# Editing a nanobody against a Prevotella dehydratase

The target is a 3-hydroxymyristoyl/3-hydroxydecanoyl-(acyl carrier protein) dehydratase from an unclassified Prevotella, possibly one domain of it: MTYRGEDILRLIPQRAPFMMVDALEERDGNSAATTLGVERNNYFILPDGTMAESGIIEHIAQSCSALAGCQALEKQPAGPPVGIIGEVKNFVCHRRPRIGEQLHTVVTFDMTFGSVTLATGSCSVGDEPIAEVKLKIFMQ

The starting binder is a nanobody of 113 residues: DVQLVESGGGLVQPGGSLRLSCAASESILAFGHMAWYRQGPGEQRELVAVIFFSGIINYADSVKGRFTISRDNAKNMVYLLMSNLRPEDTAVYYCNRANQEPWGQGTQVTVSS

A model of the two together, with the target as the first chain:
Amino acid sequence: MTYRGEDILRLIPQRAPFMMVDALEERDGNSAATTLGVERNNYFILPDGTMAESGIIEHIAQSCSALAGCQALEKQPAGPPVGIIGEVKNFVCHRRPRIGEQLHTVVTFDMTFGSVTLATGSCSVGDEPIAEVKLKIFMQ
Amino acid sequence: DVQLVESGGGLVQPGGSLRLSCAASESILAFGHMAWYRQGPGEQRELVAVIFFSGIINYADSVKGRFTISRDNAKNMVYLLMSNLRPEDTAVYYCNRANQEPWGQGTQVTVSS
């Protein structure tokens, strides 16, 4: 299933100008693939035309929110959107992406114990790895 | 249809401190992020601080080092702790998730001797 444009608003609670996911392109079980175009007017763009590492982390976190949104829609309990207090672990940034590039990101919910979900995210531009991170997500 | 109610404003002397509160009618986890804005006399509303879904926090340059945003998910509260206040911090402060309607009534902060 693909969620693009305004459809992404059905999956995530974030809104402009703080949105960091353009689309959810694929979803498979506990994984999702997302995209984000790196735009000059993005909140996380540094003076040198690259996206700050904090922006990459937020993009991956919002990609997890999108995956959770998909899972919620499928279960139709129609509970409110999944809330999160993220813990960021083992972040590795190979390079910062530049204006004009498109991020392709895969997030996976690796394990869930009670209200805690462990997730892994990896971000690339084309075939070039950009960053990886592990997140701890607290569900309500 | 989440309602956000700001409180904690008041009159304070320069150098003083205040803690603003933003109470949500529903869990703030449903918002993903939350921000504080302010509007001074005759000015446009400006972003003051934002706390993102990941826990990343960012501040306007004018308040960096003096203001602290935080959240308490159990109480459905977001806070703005303001320290070392200056006359130019005088404004109505609002919380909002996306600089969009509806806005709450806000809470007035006045810094004067």

On the target, the site spans loops bearing P13, Q14, R15, F18, Y43 and F44, a helical stretch from S54 to A68 that includes E58, and a segment running from P81 into a strand at G83, I84 and I85. The nanobody meets it with all three CDRs and some framework. Both chains are numbered sequentially, without an antibody numbering scheme, and every edit is to the binder.

Nothing here is measured: the structures are computed, and each effect on binding reflects how a structure prediction model rates the interface. Each mutant is compared with the baseline, the best design so far.

## G to P at position 32

Binder G32, in CDR1, only grazes target P13 and Q14. Changing it to proline is predicted to be very harmful. The mutant cannot be placed reliably on the target. Proline restricts the backbone, so it may forbid a loop shape that glycine allows.

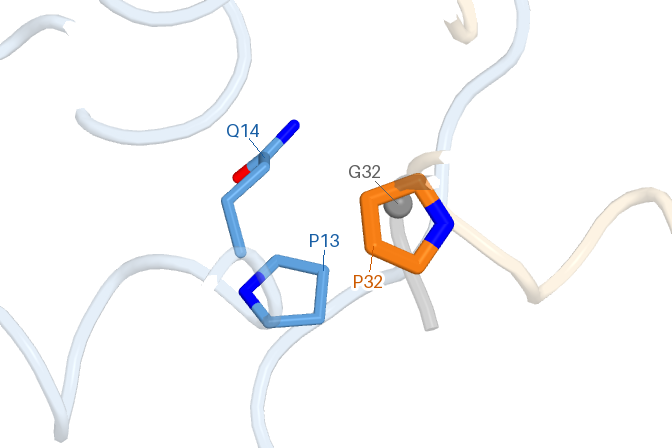
G to P at position 32 near target P13 and Q14, with the old side chain gray, the new one orange and target residues blue. Each close-up shows one of several predicted models, with close polar atoms joined by dashes; a bond that most other predictions lack is treated as absent in the text.

## F to P at position 53

In CDR2, F53 rests against target A61 and I84, and its backbone hydrogen-bonds to E58. With proline here, predicted binding is far weaker. No dependable pose emerges. Proline offers less hydrophobic surface and has no amide hydrogen to give a carboxylate, and either loss could matter.

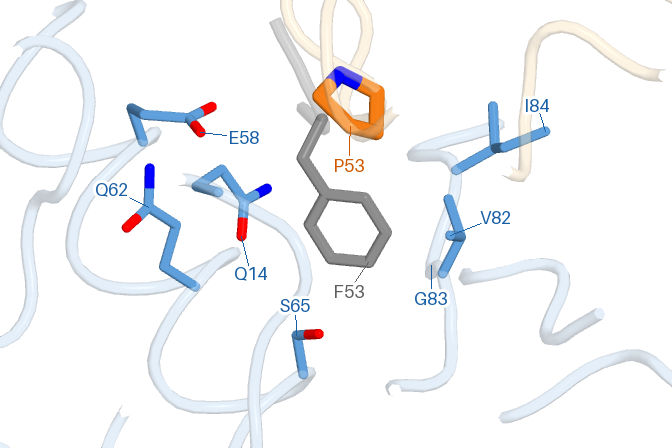
F to P at position 53, with target E58, Q62, S65 and I84.

## F to L at position 31 and H to F at position 33

Binder F31 brushes target P13 and Q14, while H33 lies against Q14 and F18. Together these CDR1 edits are predicted to be harmful. L31 reaches target V82 and G83, and F33 keeps the histidine's partners, but binder L29 loses I84 and binder V50 loses F18. Those losses may outweigh the gain, though neither edit can be blamed individually.

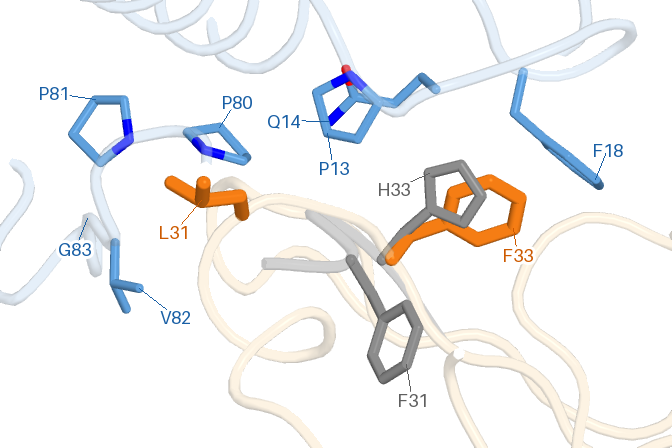
F to L at position 31 and H to F at position 33, with the old binder overlaid on the new pose, near target Q14, F18, V82 and G83.

## A to N at position 30 and F to L at position 53

Binder A30 skims target P13 and P81, and F53 holds A61, I84 and, through its backbone, E58. Predicted binding is stronger, and this mutant becomes the baseline.

N30 stays peripheral, near target P13 and V82, while L53 settles against G83 and I84. Binder I56 gains target F44 and I57, and binder R97 gains a hydrogen bond to the P13 backbone. In exchange, binder F52 loses Y43, and binder positions 53 and 54 lose backbone bonds to E58. A smaller residue at 53 may let CDR2 seat differently, but the two edits share the result.

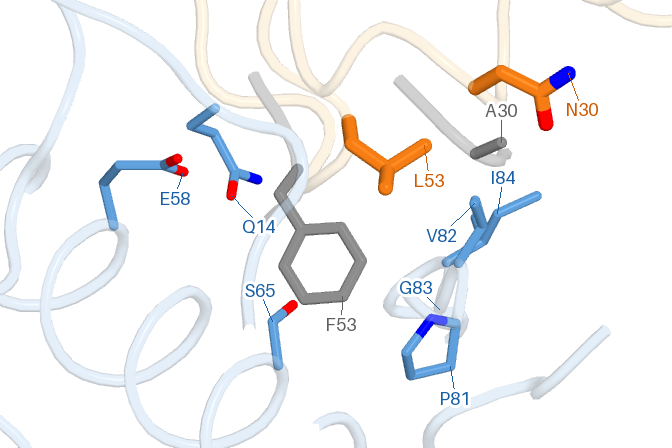
A to N at position 30 and F to L at position 53, with target E58, V82, G83 and I84.

## L to Y at position 29 and G to S at position 32

In the new baseline, binder L29 leans on target Q140, and G32 still grazes P13 and Q14. The pair is predicted to be harmless, with no real gain, so it is not kept. Y29 makes a main-chain hydrogen bond with target G83, and S32 sits against P13. Elsewhere, gains and losses appear to cancel: binder L53, for example, recovers its bond to E58 but leaves G83.

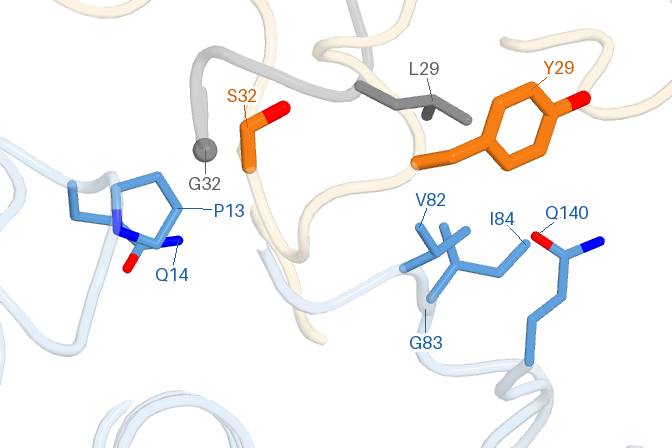
L to Y at position 29 and G to S at position 32, with target P13, G83 and Q140.

## R to S at position 97

R97, in CDR3, hydrogen-bonds to the backbone of target P13 but lies near the like charge of R15. Serine weakens predicted binding. It makes no consistent contact with the target, which suggests that the arginine's reach is worth more than any repulsion costs.

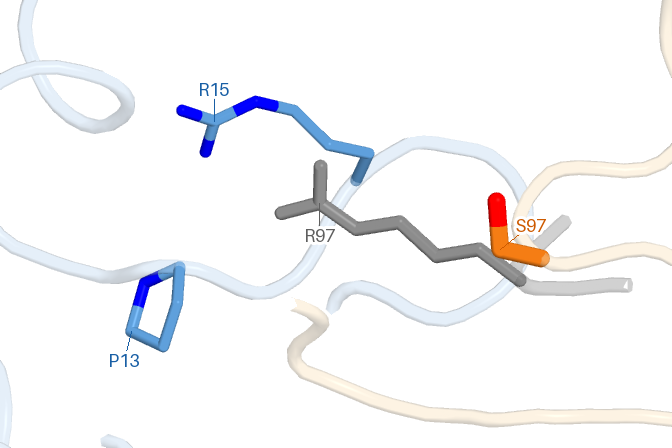
R to S at position 97, with target P13 and R15.

## G to N at position 32 and R to K at position 97

Both binder residues sit by the same target loop, G32 lightly against P13 and Q14, and R97 bonded to P13 near R15. The combination is predicted to be very harmful. Its placement is too uncertain for contacts to be read. Asparagine might crowd the loop, or lysine might fail to reproduce arginine's hydrogen bond, and this mutant cannot distinguish the two.

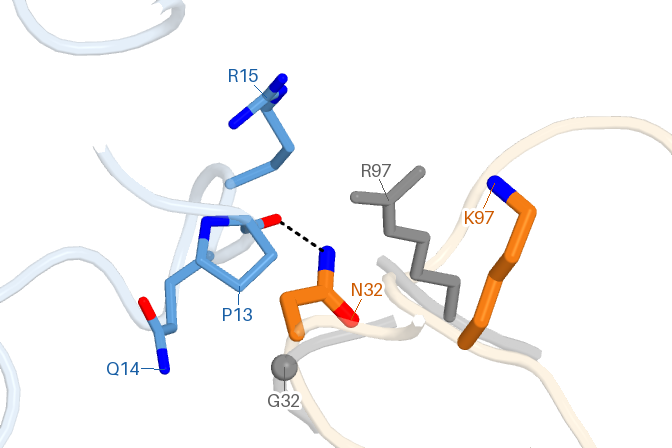
G to N at position 32 and R to K at position 97, with target P13, Q14 and R15.

## V to I at position 50

V50, in CDR2, lies against the rings of target F18 and Y43. Isoleucine is predicted to be helpful and joins N30 and L53 in the baseline.

I50 itself keeps only F18. Around it, binder F52 regains Y43 and binder L53 trades G83 for A61 and Q62, while binder H33 loses a bond to the R15 backbone and framework L47 leaves Y43. The extra carbon probably improves the fit beside F18 and shifts CDR2 against the helix.

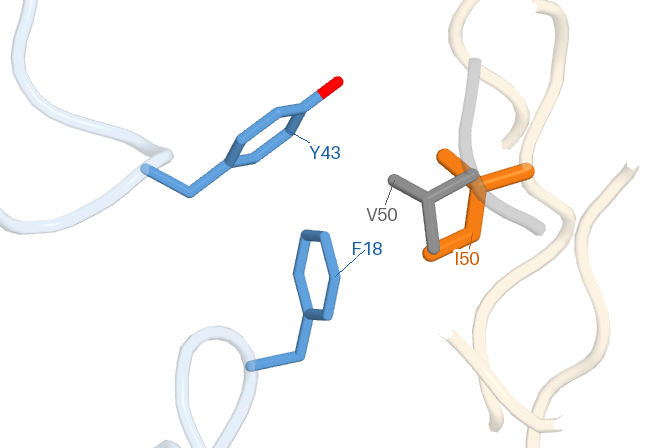
V to I at position 50, with target F18 and Y43.

## L to M at position 53

Binder L53 now nestles against target A61, Q62 and I85, with a backbone hydrogen bond to E58. Predicted binding with methionine is probably weaker, and leucine stays. M53 keeps A61 and Q62 and adds S65, but loses I85 and the E58 bond; binder S27 gains a bond to Q140. A flexible, unbranched chain may anchor the loop less well.

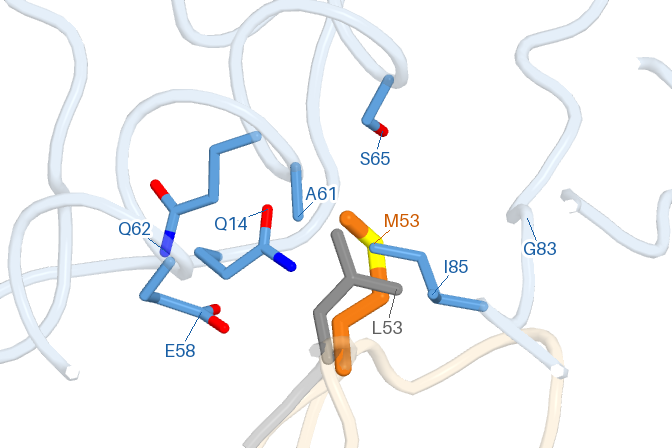
L to M at position 53, with target E58, A61, Q62, S65 and I85.

## F to Y at position 31

In this baseline, binder F31 is enclosed by target P13, S65, A68, P81, G83 and I137, and its backbone hydrogen-bonds to Q14 and G83. Adding a hydroxyl is predicted to be harmful. Y31 retains only a glancing contact with P13, and binder L53 loses I85. The largely nonpolar pocket seems to lack room or a partner for the hydroxyl.

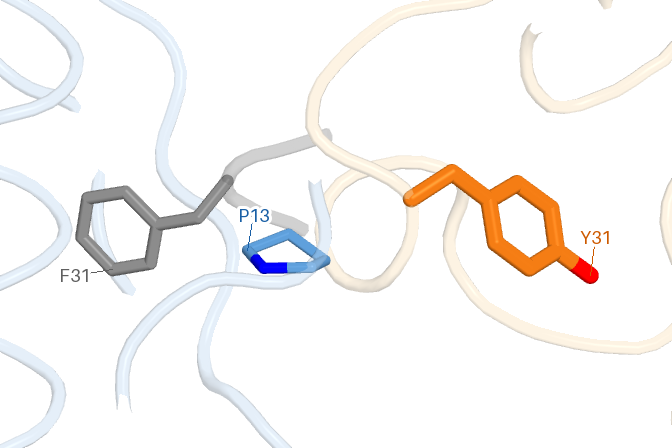
F to Y at position 31 near target P13, with the old binder overlaid on the new pose.

## N to G at position 30

Binder N30 rests on target V82. Glycine leaves predicted binding essentially unchanged, and the baseline keeps asparagine. G30 lightly brushes P13 and P81 through G83, while binder Q100 gains a hydrogen bond to the P13 backbone. The side chain at 30 appears to contribute little.

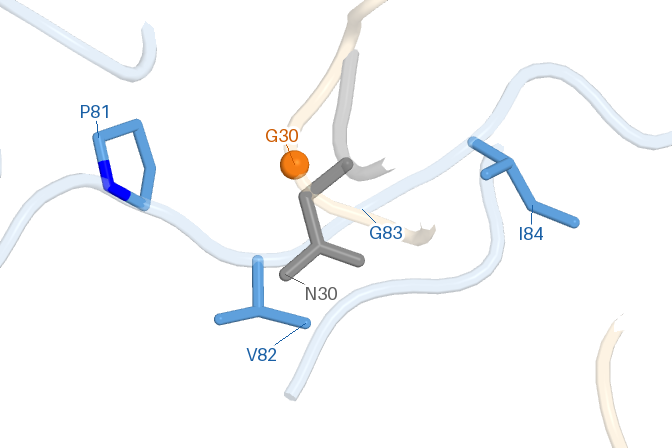
N to G at position 30, with target P81, V82, G83 and I84.

## H to S at position 33 and I to V at position 50

Both binder residues contact target F18, and H33 also touches Q14. Shrinking them together makes predicted binding much weaker. V50 still meets F18, but S33 hardly reaches it and loses Q14, and binder L53 leaves Q62. Undoing the helpful isoleucine likely explains part of the drop. Losing the histidine ring may add to it, though serine is not tested alone.

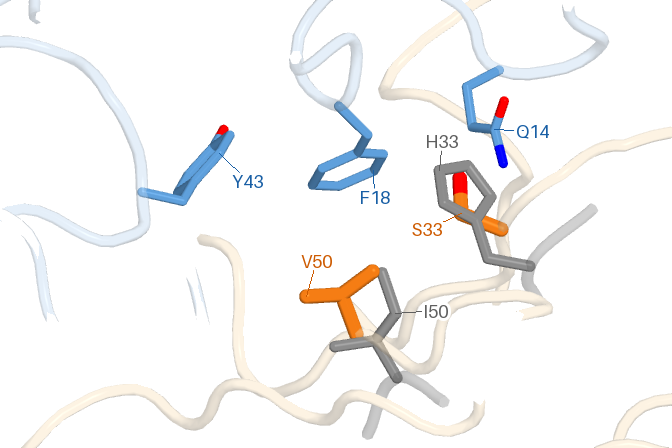
H to S at position 33 and I to V at position 50, with target Q14, F18 and Y43.

## L to W at position 53

Here binder L53, with its contacts to target A61, Q62 and I85 and its backbone bond to E58, gives way to the largest side chain. The edit is predicted to be very harmful.

W53 actually touches more of the target, spanning A61, S65, G83 through I85 and I137, and it hydrogen-bonds to the G83 backbone. However, Q62 and the E58 bond are lost. The indole may intrude on space that binder F31 uses, since they share several partners. A larger footprint need not mean a better fit.

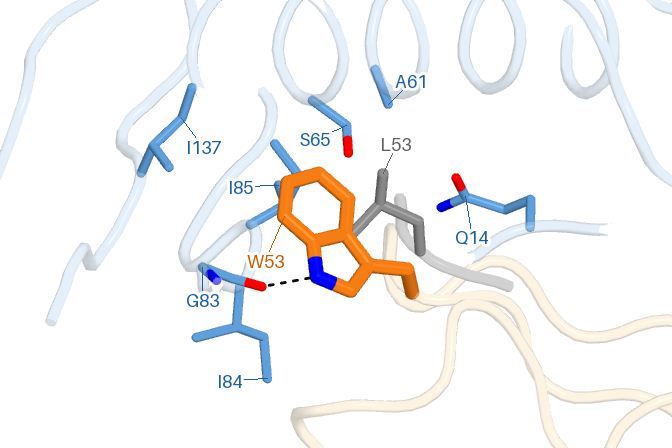
L to W at position 53, with target A61, S65, G83, I84, I85 and I137.

## S to N at position 54 and I to P at position 56

Binder S54 hydrogen-bonds to target E58 through both side chain and backbone, and binder I56 rests on the target's own S54. Predicted binding falls steeply. There is no trustworthy pose to inspect. Asparagine could spoil the geometry at E58, proline could distort CDR2, or both.

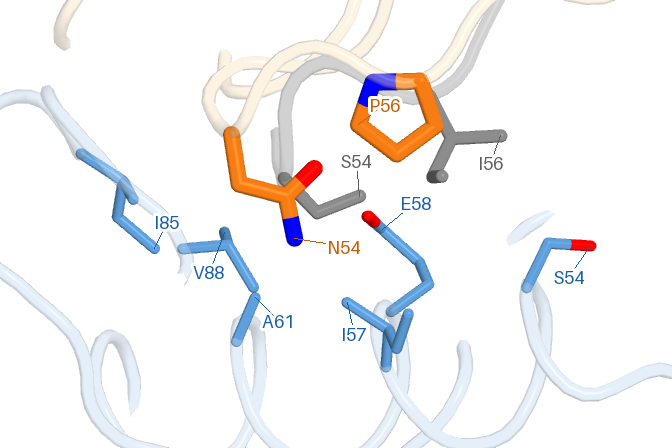
S to N at position 54 and I to P at position 56, with the mutant overlaid on the baseline pose, near target S54, I57 and E58.

## I to P at position 50 and N to F at position 58

Binder I50 contacts target F18, while binder N58 lies against Y43 and hydrogen-bonds to it. These edits are predicted to do severe harm. P50 still touches F18, F58 meets Y43 and F44, and binder I56 gains F44, but the Y43 hydrogen bond is gone. That loss, or proline disturbing the strand leading into the CDR2 turn, may outweigh the added hydrophobic contact.

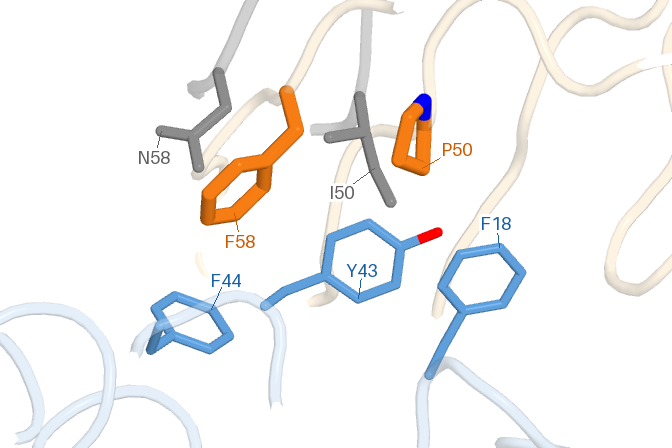
I to P at position 50 and N to F at position 58, with target F18, Y43 and F44.

## L to E at position 29

Binder L29 makes only a faint contact with target I84 in this baseline. With glutamate, predicted binding is far weaker. The mutant has no well-defined placement, and so small a contact hardly explains why. Since tyrosine is tolerated here alongside S32, the trouble may be a charge beside a nonpolar surface, or lost hydrophobic support within CDR1.

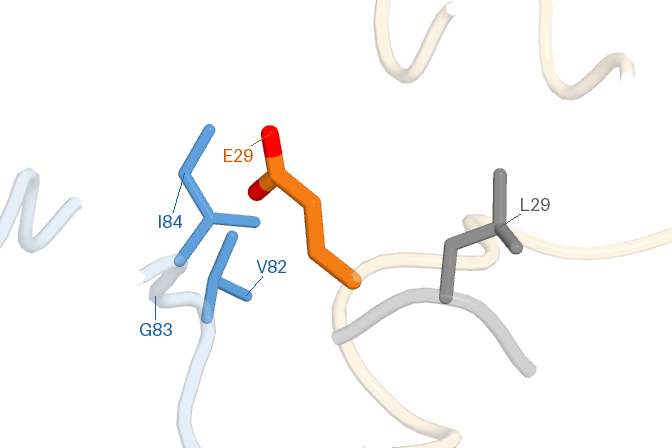
L to E at position 29, with the mutant overlaid on the baseline pose, near target V82, G83 and I84.

## Q to E at position 100

Q100, in CDR3, lies against target R15. Glutamate is predicted to be harmful. No salt bridge forms, and E100 has no stable target contact. Binder L47 regains Y43, and binder R97 regains its P13 bond, again close to R15. The contacts offer no clear explanation, but an opposite charge nearby evidently does not guarantee pairing.

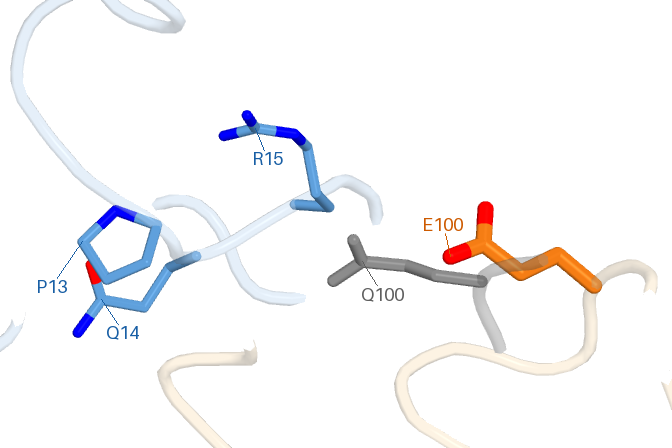
Q to E at position 100, with target P13, Q14 and R15.

## What this target wants from a binder

The best design carries A to N at position 30, V to I at position 50 and F to L at position 53. Its predicted binding is much stronger than that of the start, and its interface is modelled with moderate confidence.

Its sequence is: DVQLVESGGGLVQPGGSLRLSCAASESILNFGHMAWYRQGPGEQRELVAIIFLSGIINYADSVKGRFTISRDNAKNMVYLLMSNLRPEDTAVYYCNRANQEPWGQGTQVTVSS

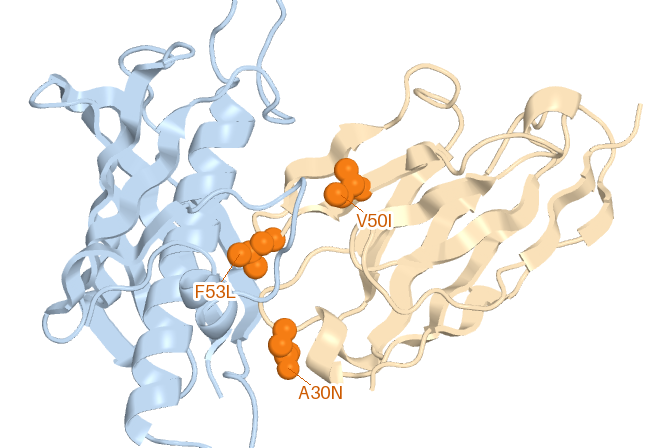
The final complex, with the target pale blue, the binder pale orange and side chains that differ from the start as orange spheres.

The predictions favor closely fitted hydrophobic side chains at the binder's center: phenylalanine at 31 in the pocket between target P13 and I137, isoleucine at 50 against F18, and leucine at 53 against A61, Q62 and I85. Binder F52, never edited, bridges target F18, Y43, F44 and E58.

They also favor keeping the polar contacts around that center: the backbone at 53 and serine at 54 bonded to target E58, asparagine at 58 bonded to Y43, and histidine at 33 beside Q14 and F18, although those three side chains are only changed in pairs of edits. In CDR3, arginine at 97 is preferred to serine, and glutamine at 100 to glutamate. Position 30 looks permissive, while 32 is safest kept small and flexible.

The predictions argue against proline in or beside the CDR1 and CDR2 loops, a negative charge at 29, a hydroxyl on the ring at 31, and tryptophan's bulk at 53.